Shaping a nanobody against a flavin reductase-like protein

The surface this nanobody covers combines the end of a helix, several beta strands and the loops beside them. It belongs to a flavin reductase like domain-containing protein from Pantoea cypripedii.

Target sequence: MATPGIADTSPDISPQQWRAGMAQFASGVTVITTLDSQGMPTGTTVSAFCSLSLNPMLLLVSLDKRSNTLSSLLTQGVFAVNILSQPQQSVAFQCGSRDKGKFSQIPHTMSRYGLPLIDGCIAHIECKVHQSIEGGDHNIIIGEPLSLVSYPDVSPMIYHQGRFI

Starting nanobody: QVQLQESGGGLVQPGGSLRLSCAASGSVEDILSRGWYRQAPGKQREPVAISLSSGFTYYAEPVKGRFTISRDNAQNKVYLQMNSLKPEDTAVYYCWLRTLSLPERSWGQGTQVTVSS

Structure prediction before any mutation:
Amino acid sequence: MATPGIADTSPDISPQQWRAGMAQFASGVTVITTLDSQGMPTGTTVSAFCSLSLNPMLLLVSLDKRSNTLSSLLTQGVFAVNILSQPQQSVAFQCGSRDKGKFSQIPHTMSRYGLPLIDGCIAHIECKVHQSIEGGDHNIIIGEPLSLVSYPDVSPMIYHQGRFI
Amino acid sequence: QVQLQESGGGLVQPGGSLRLSCAASGSVEDILSRGWYRQAPGKQREPVAISLSSGFTYYAEPVKGRFTISRDNAQNKVYLQMNSLKPEDTAVYYCWLRTLSLPERSWGQGTQVTVSS
């Protein structure tokens, strides 16, 4: 005799509805880079990036707890924000995929702080890690800037409604 | 260049405590990150505790609540207080640090911690 299941008490918002709703907020796209435990470049694609504070100057990025870049970033104490340009869709996919292609295949320059700076970006911001705050399946990383270089003549990559535009 | 020297390892009974110390000398200005890794026999080195220049600390899940990292900036030392030790904490413990000016992390030679009856 089968007992009818209790109705699923899942939130009124499905994961698909959540992602679609969040995608309405047009955003730039970043790749967060640092060095892994073996000293090799590593990075992960992040759209959850914003300015946090002017006094003191702080920014934040949100990284998946499962990301190898998160563990590397905490150990290194330093990371770079690479704000992607319009033609860099392949970079965004490669750094966002589970298959994590070798980062060495992405054209980059090593900074004086030992950080990978991806070629062709609209901006590079290098940061000390200030703090890490748990937020569900992600950590918020607060960064204190060490350097900022922007390239205002380069068009940004924009993510909106699940599309790069 | 930076030189790191660990001390305080040894043999301890389960439930016991040890305090590891790591002294740093050389070019130790502007430390970004420092802490402790451990390597058990046949396993890869894994992080244990991390102290950032901001004062923020991170602990690996197996040691959270039992281990405490602290530092003495006047003596250029970092400590790992290890309480409620378990046999699975048996490992060589390495201190490390990274400075702003040196991209590669500097490592100590390690100190053995053995937890057994």
């Amino acid at each position: 005799m089968a007992t009818p299941g209790i109705a699923d008490t899942s939130p009124d918002i499905s994961p698909q509805q959540w992602r679609a709703g969040m995608a309405q907020f047009a955003s730039g796209v970043t790749v967060i880079t640092t060095l892994d435990s073996q000293g090799m470049p590593t990075g992960t694609t992040v759209s959850a990036f914003c300015s946090l504070s002017l006094n003191p100057m702080l920014l934040l990025v949100s990284l998946d707890k499962r990301s190898n870049t998160l563990s590397s970033l905490l150990t290194q104490g330093v990371f770079a924000v690479n704000i992607l340009s319009q033609p860099q869709q392949s970079v965004a996919f490669q750094c966002g995929s589970r298959d994590k292609g070798k980062f060495s295949q992405i054209p980059h320059t090593m900074s004086r702080y030992g950080l990978p700076l991806i070629d062709g970006c609209i901006a590079h911001i290098e940061c000390k890690v200030h703090q890490s705050i748990e937020g569900g399946d992600h950590n918020i990383i607060i960064g204190e800037p060490l350097s900022l270089v922007s390239y205002p003549d380069v068009s940004p990559m924009i993510y909106h409604q699940g599309r790069f535009i | 260049q930076v030189q790191l020297q660990e001390s305080g390892g040894g043999l301890v009974q389960p439930g016991g405590s040890l305090r590891l110390s790591c002294a740093a000398s050389g070019s130790v200005e502007d430390i970004l990150s420092r802490g402790w890794y451990r390597q058990a026999p046949g396993k890869q080195r894994e992080p244990v505790a991390i102290s950032l220049s901001s004062g923020f600390t991170y602990y690996a899940e197996p040691v959270k609540g039992r281990f405490t990292i602290s530092r003495d900036n006047a003596q250029n030392k970092v400590y790992l207080q290890m309480n409620s030790l378990k046999p699975e904490d048996t490992a060589v413990y390495y201190c490390w640090l990274r400075t702003l000016s040196l991209p590669e992390r500097s490592w100590g030679q390690g100190t053995q911690v053995t937890v057994s009856s």

Residues are numbered sequentially along each chain, without an antibody scheme. The target's helix, at L74 to Q76, meets the nanobody's framework and all three binding loops. CDR2 also follows the target strand from V129 to S132, while CDR3 reaches the target loops at S37 and Y113. All structures and outcomes here come from computational prediction and scoring of the interface, not from measurement. Each variant builds on the best so far, called the working design.

Problem: L102 in CDR3 has no lasting contact with the target. What does L102E do?

Solution: The variant ranks higher and becomes the working design. Glutamate finds no steady partner either, while binder L32 gains target G77 and binder F56 loses target Q131. The contacts offer no clear explanation.

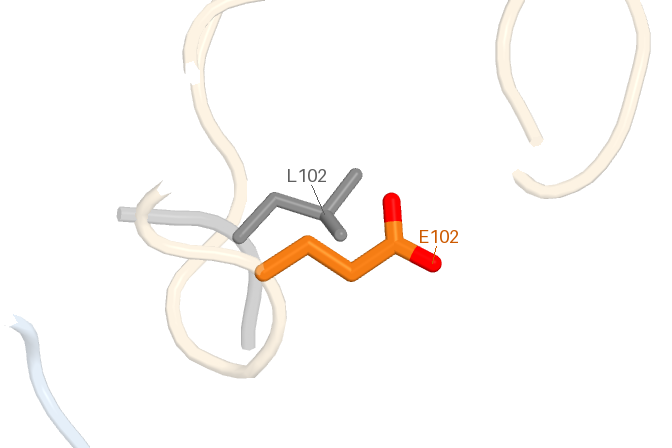
L102E, with no target residue near enough to draw; close-ups show old side chains in gray, new ones in orange and target residues in blue. Each close-up shows one of several predicted models, with close polar atoms joined by dashes; the description keeps to bonds found in a majority of the models.

Problem: F56 in CDR2 rests against target L74 and S132. How does F56T fare?

Solution: It is a far poorer predicted binder and is dropped. The nanobody cannot be placed with confidence, perhaps because short, branched threonine cannot cover the strand as the ring does.

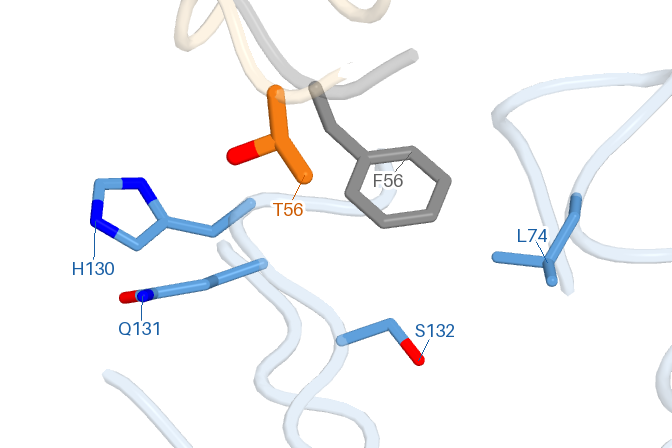
F56T beside target L74, H130, Q131 and S132.

Problem: What about F56Y, P103G and R105L together? F56 touches target L74 and S132. In CDR3, P103 lies against target Y113 and G114, and R105 hydrogen-bonds to the backbone of target D36.

Solution: Predicted affinity increases greatly, and all three edits are kept. Y56 contacts target Q131 and S132, G103 only grazes the surface, and L105 settles against target S37, T75 and Q76. Framework Y37 gains a hydrogen bond to target T75. Leucine may fit well against the helix end, though the edits' contributions cannot be separated here.

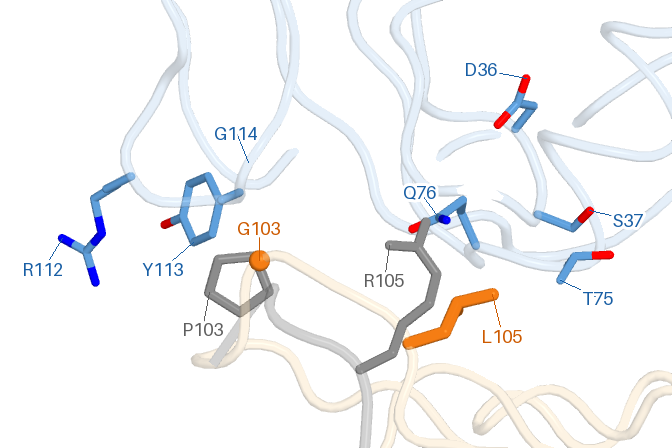
R105L and P103G near target S37, T75, Q76, Y113 and G114.

Problem: Y56 meets target Q131 and S132, and L100 in CDR3 meets target Y113 and L146. What follows from Y56K with L100F?

Solution: The variant ranks lower and is set aside. F100 keeps leucine's partners, but K56 retains only target Q131, and binder Y58 shifts from target L74 to S132. Either the lost ring at 56 or the added bulk at 100 could be responsible.

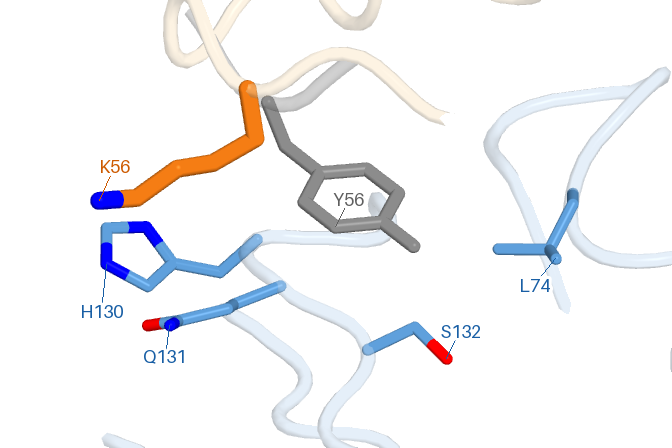
Y56K with target L74, H130, Q131 and S132.

Problem: How do Y58S, G103L and L105Y compare? Y58 in CDR2 touches target L74, G103 brushes target L35, Y113 and G114, and L105 covers target S37, T75 and Q76.

Solution: This variant is expected to be a much weaker binder. S58 has no stable contact, L103 merely skims the target, and Y105 loses target S37. Removing the ring from hydrophobic target L74 is one plausible cost.

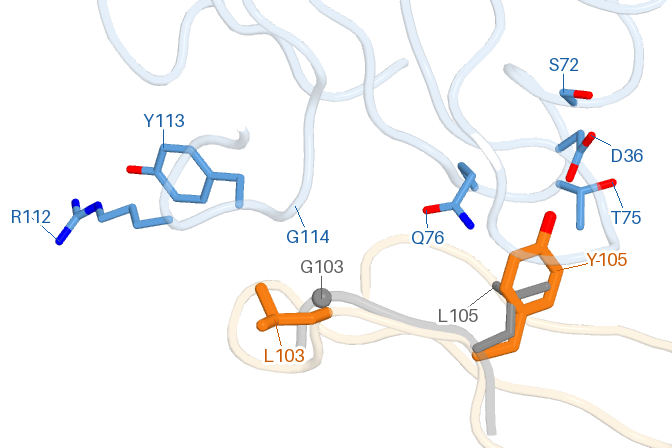
L105Y and G103L near target T75, Q76, R112 and Y113.

Problem: R98 in CDR3 lies against target Q76 and hydrogen-bonds to it and to the backbone of target Y113. What happens with R98Y?

Solution: The edit is predicted to be very harmful, and no reliable binding arrangement emerges. A rigid tyrosine probably cannot bridge helix and loop like arginine, with its flexible stem and hydrogen-bond-donating tip.

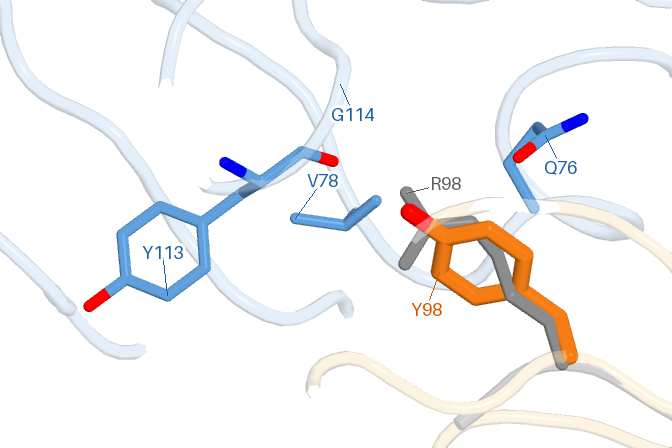
R98Y, overlaid on the earlier pose, with target Q76, V78, Y113 and G114.

Problem: S33 in CDR1 hydrogen-bonds to the backbone of target T75 and Q76. Y56 touches target Q131 and S132, and Y58 touches target L74. What do S33K, Y56R and Y58K do?

Solution: Predicted affinity decreases sharply, and the nanobody's placement becomes uncertain. Lysine might crowd the helix end where serine fits, but the loss of both CDR2 rings could matter as much.

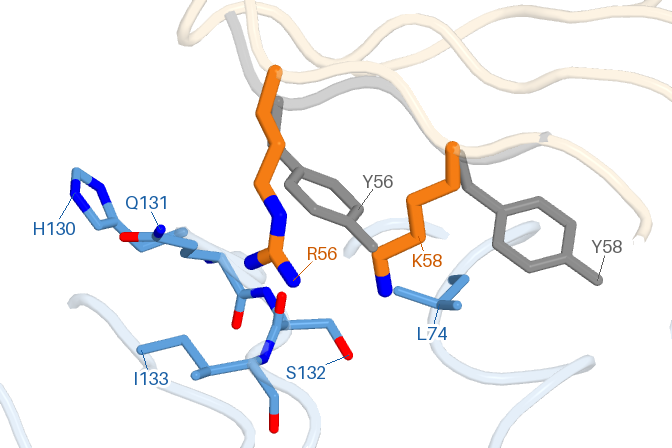
Y56R and Y58K, overlaid on the earlier pose, with target L74, Q131 and S132.

Problem: R98 links target Q76 to the backbone of target Y113. How does the smaller, polar side chain of R98T perform?

Solution: It ranks far lower, with no trustworthy model of the complex. Threonine is likely too short to span the gap. Taken with R98Y, this suggests that the position needs both reach and suitable hydrogen-bond donors.

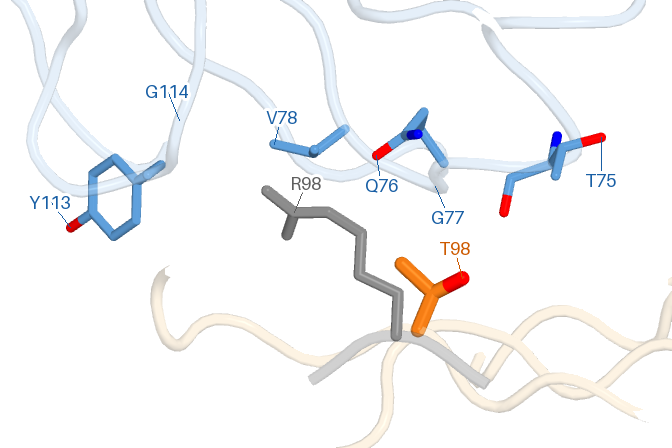
R98T, overlaid on the earlier pose, with target Q76, V78 and Y113.

Problem: V28 in CDR1 has no regular partner, while L105 contacts target S37, T75 and Q76. What comes of V28I with L105P?

Solution: The result is a much poorer predicted binder. Neither new residue holds a contact, and binder Y56 loses target Q131. Proline is the likelier culprit, since it gives up leucine's packing and restricts the backbone, but it is not tested alone.

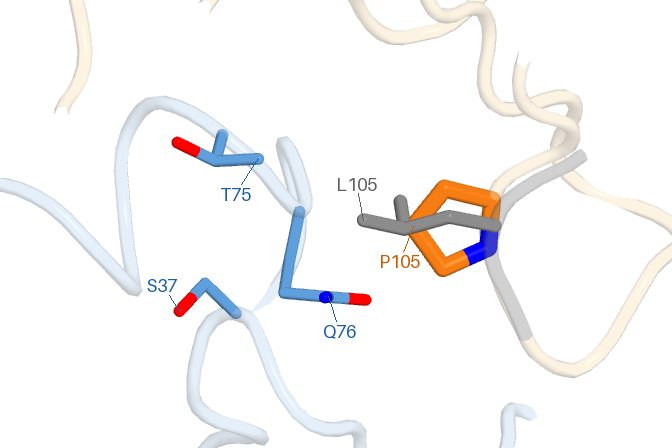
L105P beside target S37, T75 and Q76.

Problem: What if S33T, R98T and L100T are combined? S33 bonds to the target's helix backbone, R98 bonds to target Q76 and Y113, and L100 leans on target Y113 and L146.

Solution: The variant ranks far lower and has no dependable position on the target. R98T does this by itself, so little can be learned about the other two edits.

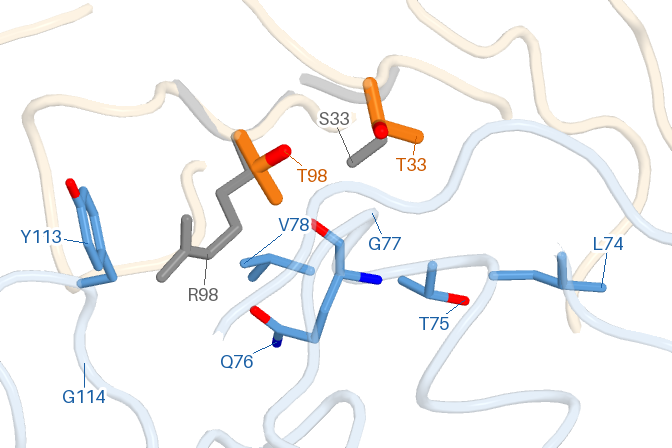
R98T and S33T, overlaid on the earlier pose, with target L74, T75, Q76 and Y113.

Problem: Y56 sits against target Q131 and S132, and G103 lightly brushes target L35, Y113 and G114. What is the effect of Y56H with G103K?

Solution: This is a better predicted binder and the new working design. H56 keeps target Q131, while K103 lies along target R112 and G114. Binder Y58 gains a hydrogen bond to the backbone of target S132, S33 trades its bond to target Q76 for one to L74, and binder L32 regains target G77. Lysine's long stem may add packing, or the smaller ring may let CDR2 settle.

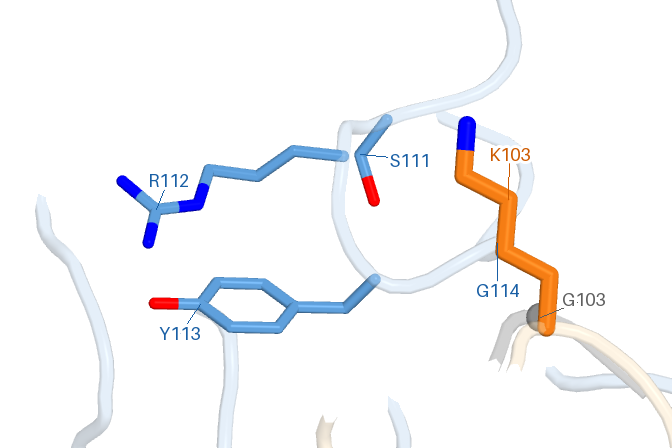
G103K with target S111, R112, Y113 and G114.

Problem: S33 now bonds to the backbone of target L74 and T75, and S54 in CDR2 to that of target H130. Where do S33D and S54R lead?

Solution: Predicted affinity decreases steeply, leaving no convincing binding mode. Backbone carbonyls exposed at a helix end would tend to repel aspartate, and arginine may be too large beside the strand.

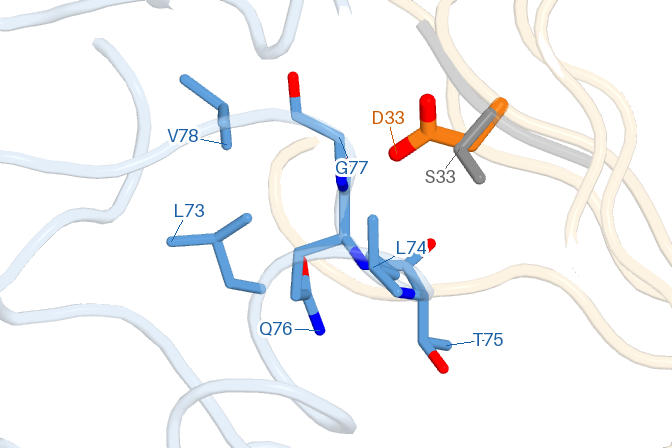
S33D, overlaid on the earlier pose, with target L74, T75, Q76 and G77.

Problem: S54 touches target H130 and bonds to its backbone, and K103 contacts target R112 and G114. What about S54T with K103I?

Solution: The pair is predicted to be harmless, ranking about the same, and the working design stays. T54 preserves the bond, presumably through its hydroxyl. I103 keeps only target G114, and binder L105 loses target T75. A positive charge at 103 appears dispensable.

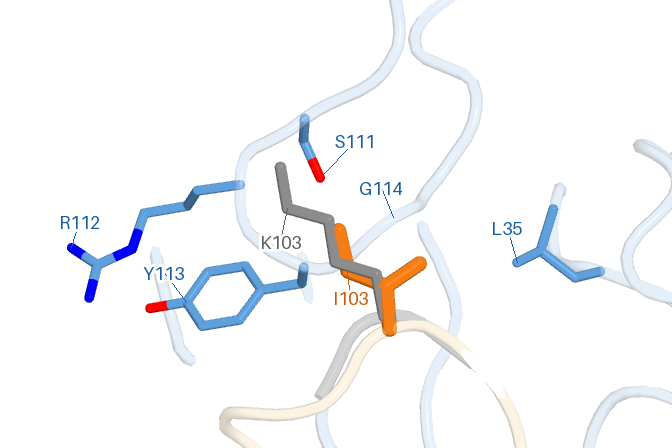
K103I near target L35, R112, Y113 and G114.

Problem: L105 covers target S37, T75 and Q76. What happens when L105R restores the starting residue?

Solution: The variant is expected to be a weaker binder, so leucine stays. Arginine hydrogen-bonds to target T75 and the backbone of target S37, but framework Y37 loses its own bond to T75 and its contact with S37. This lone edit suggests that leucine helps partly by leaving room for binder Y37.

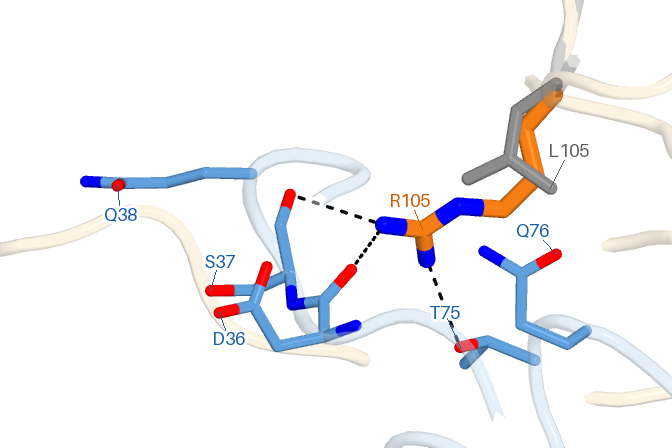
L105R among target D36, S37, Q38, T75 and Q76.

Problem: How do H56F, Y58W and L105R fare together? H56 touches target Q131, Y58 contacts target L74 and bonds to the backbone of S132, and L105 covers target S37, T75 and Q76.

Solution: The variant ranks far lower. F56 reaches target Q131 and S132, but W58 keeps only target L74. R105 bonds to the backbone of target S37, and binder Y37 again loses its bond to target T75. Losing tyrosine's hydroxyl at 58 may add to the cost of arginine.

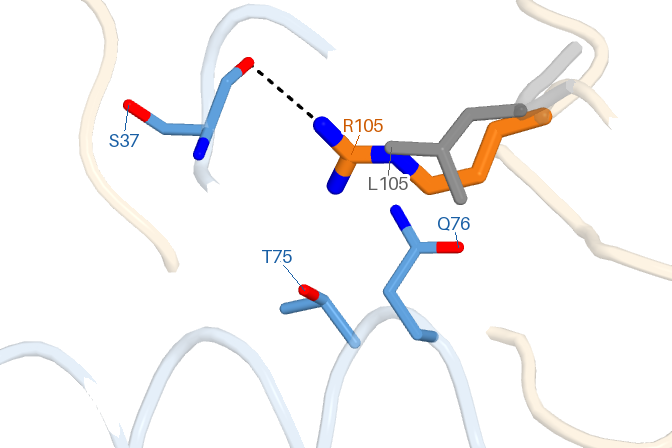
L105R beside target S37, T75 and Q76.

The best design overall is the one produced by Y56H with G103K. It ranks far higher than the start, has a confidently predicted interface, and carries the net edits F56H, L102E, P103K and R105L.

Final sequence: QVQLQESGGGLVQPGGSLRLSCAASGSVEDILSRGWYRQAPGKQREPVAISLSSGHTYYAEPVKGRFTISRDNAQNKVYLQMNSLKPEDTAVYYCWLRTLSEKELSWGQGTQVTVSS

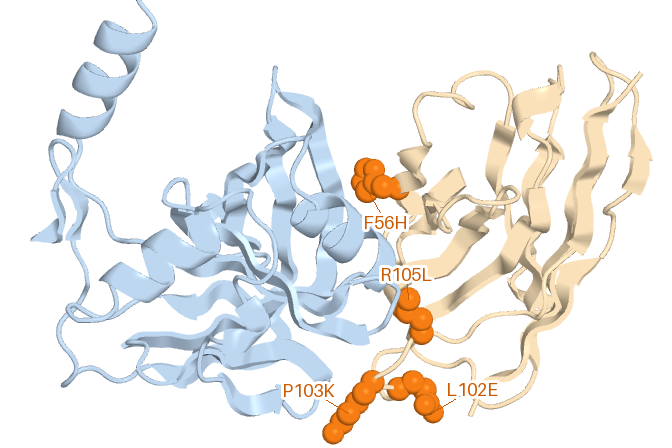
The final complex, with the target pale blue, the binder pale orange and side chains that differ from the start as orange spheres.

The predictions favor a binder that surrounds the target's helix end with a small serine at 33 for backbone hydrogen bonds, arginine at 98 to bridge target Q76 and Y113, and leucine at 105 alongside framework Y37. Along the target strand, they favor a small hydroxyl side chain at 54, a ring such as histidine or tyrosine at 56, and tyrosine at 58, though much of that evidence comes from combined edits. Binder position 103 accepts lysine or isoleucine, and glutamate is preferred to leucine at 102 despite having no steady contact.

They argue against replacing R98, shortening 56 to threonine or returning arginine to 105. More tentatively, they disfavor charged residues at 33, the loss of Y58, and proline or tyrosine at 105.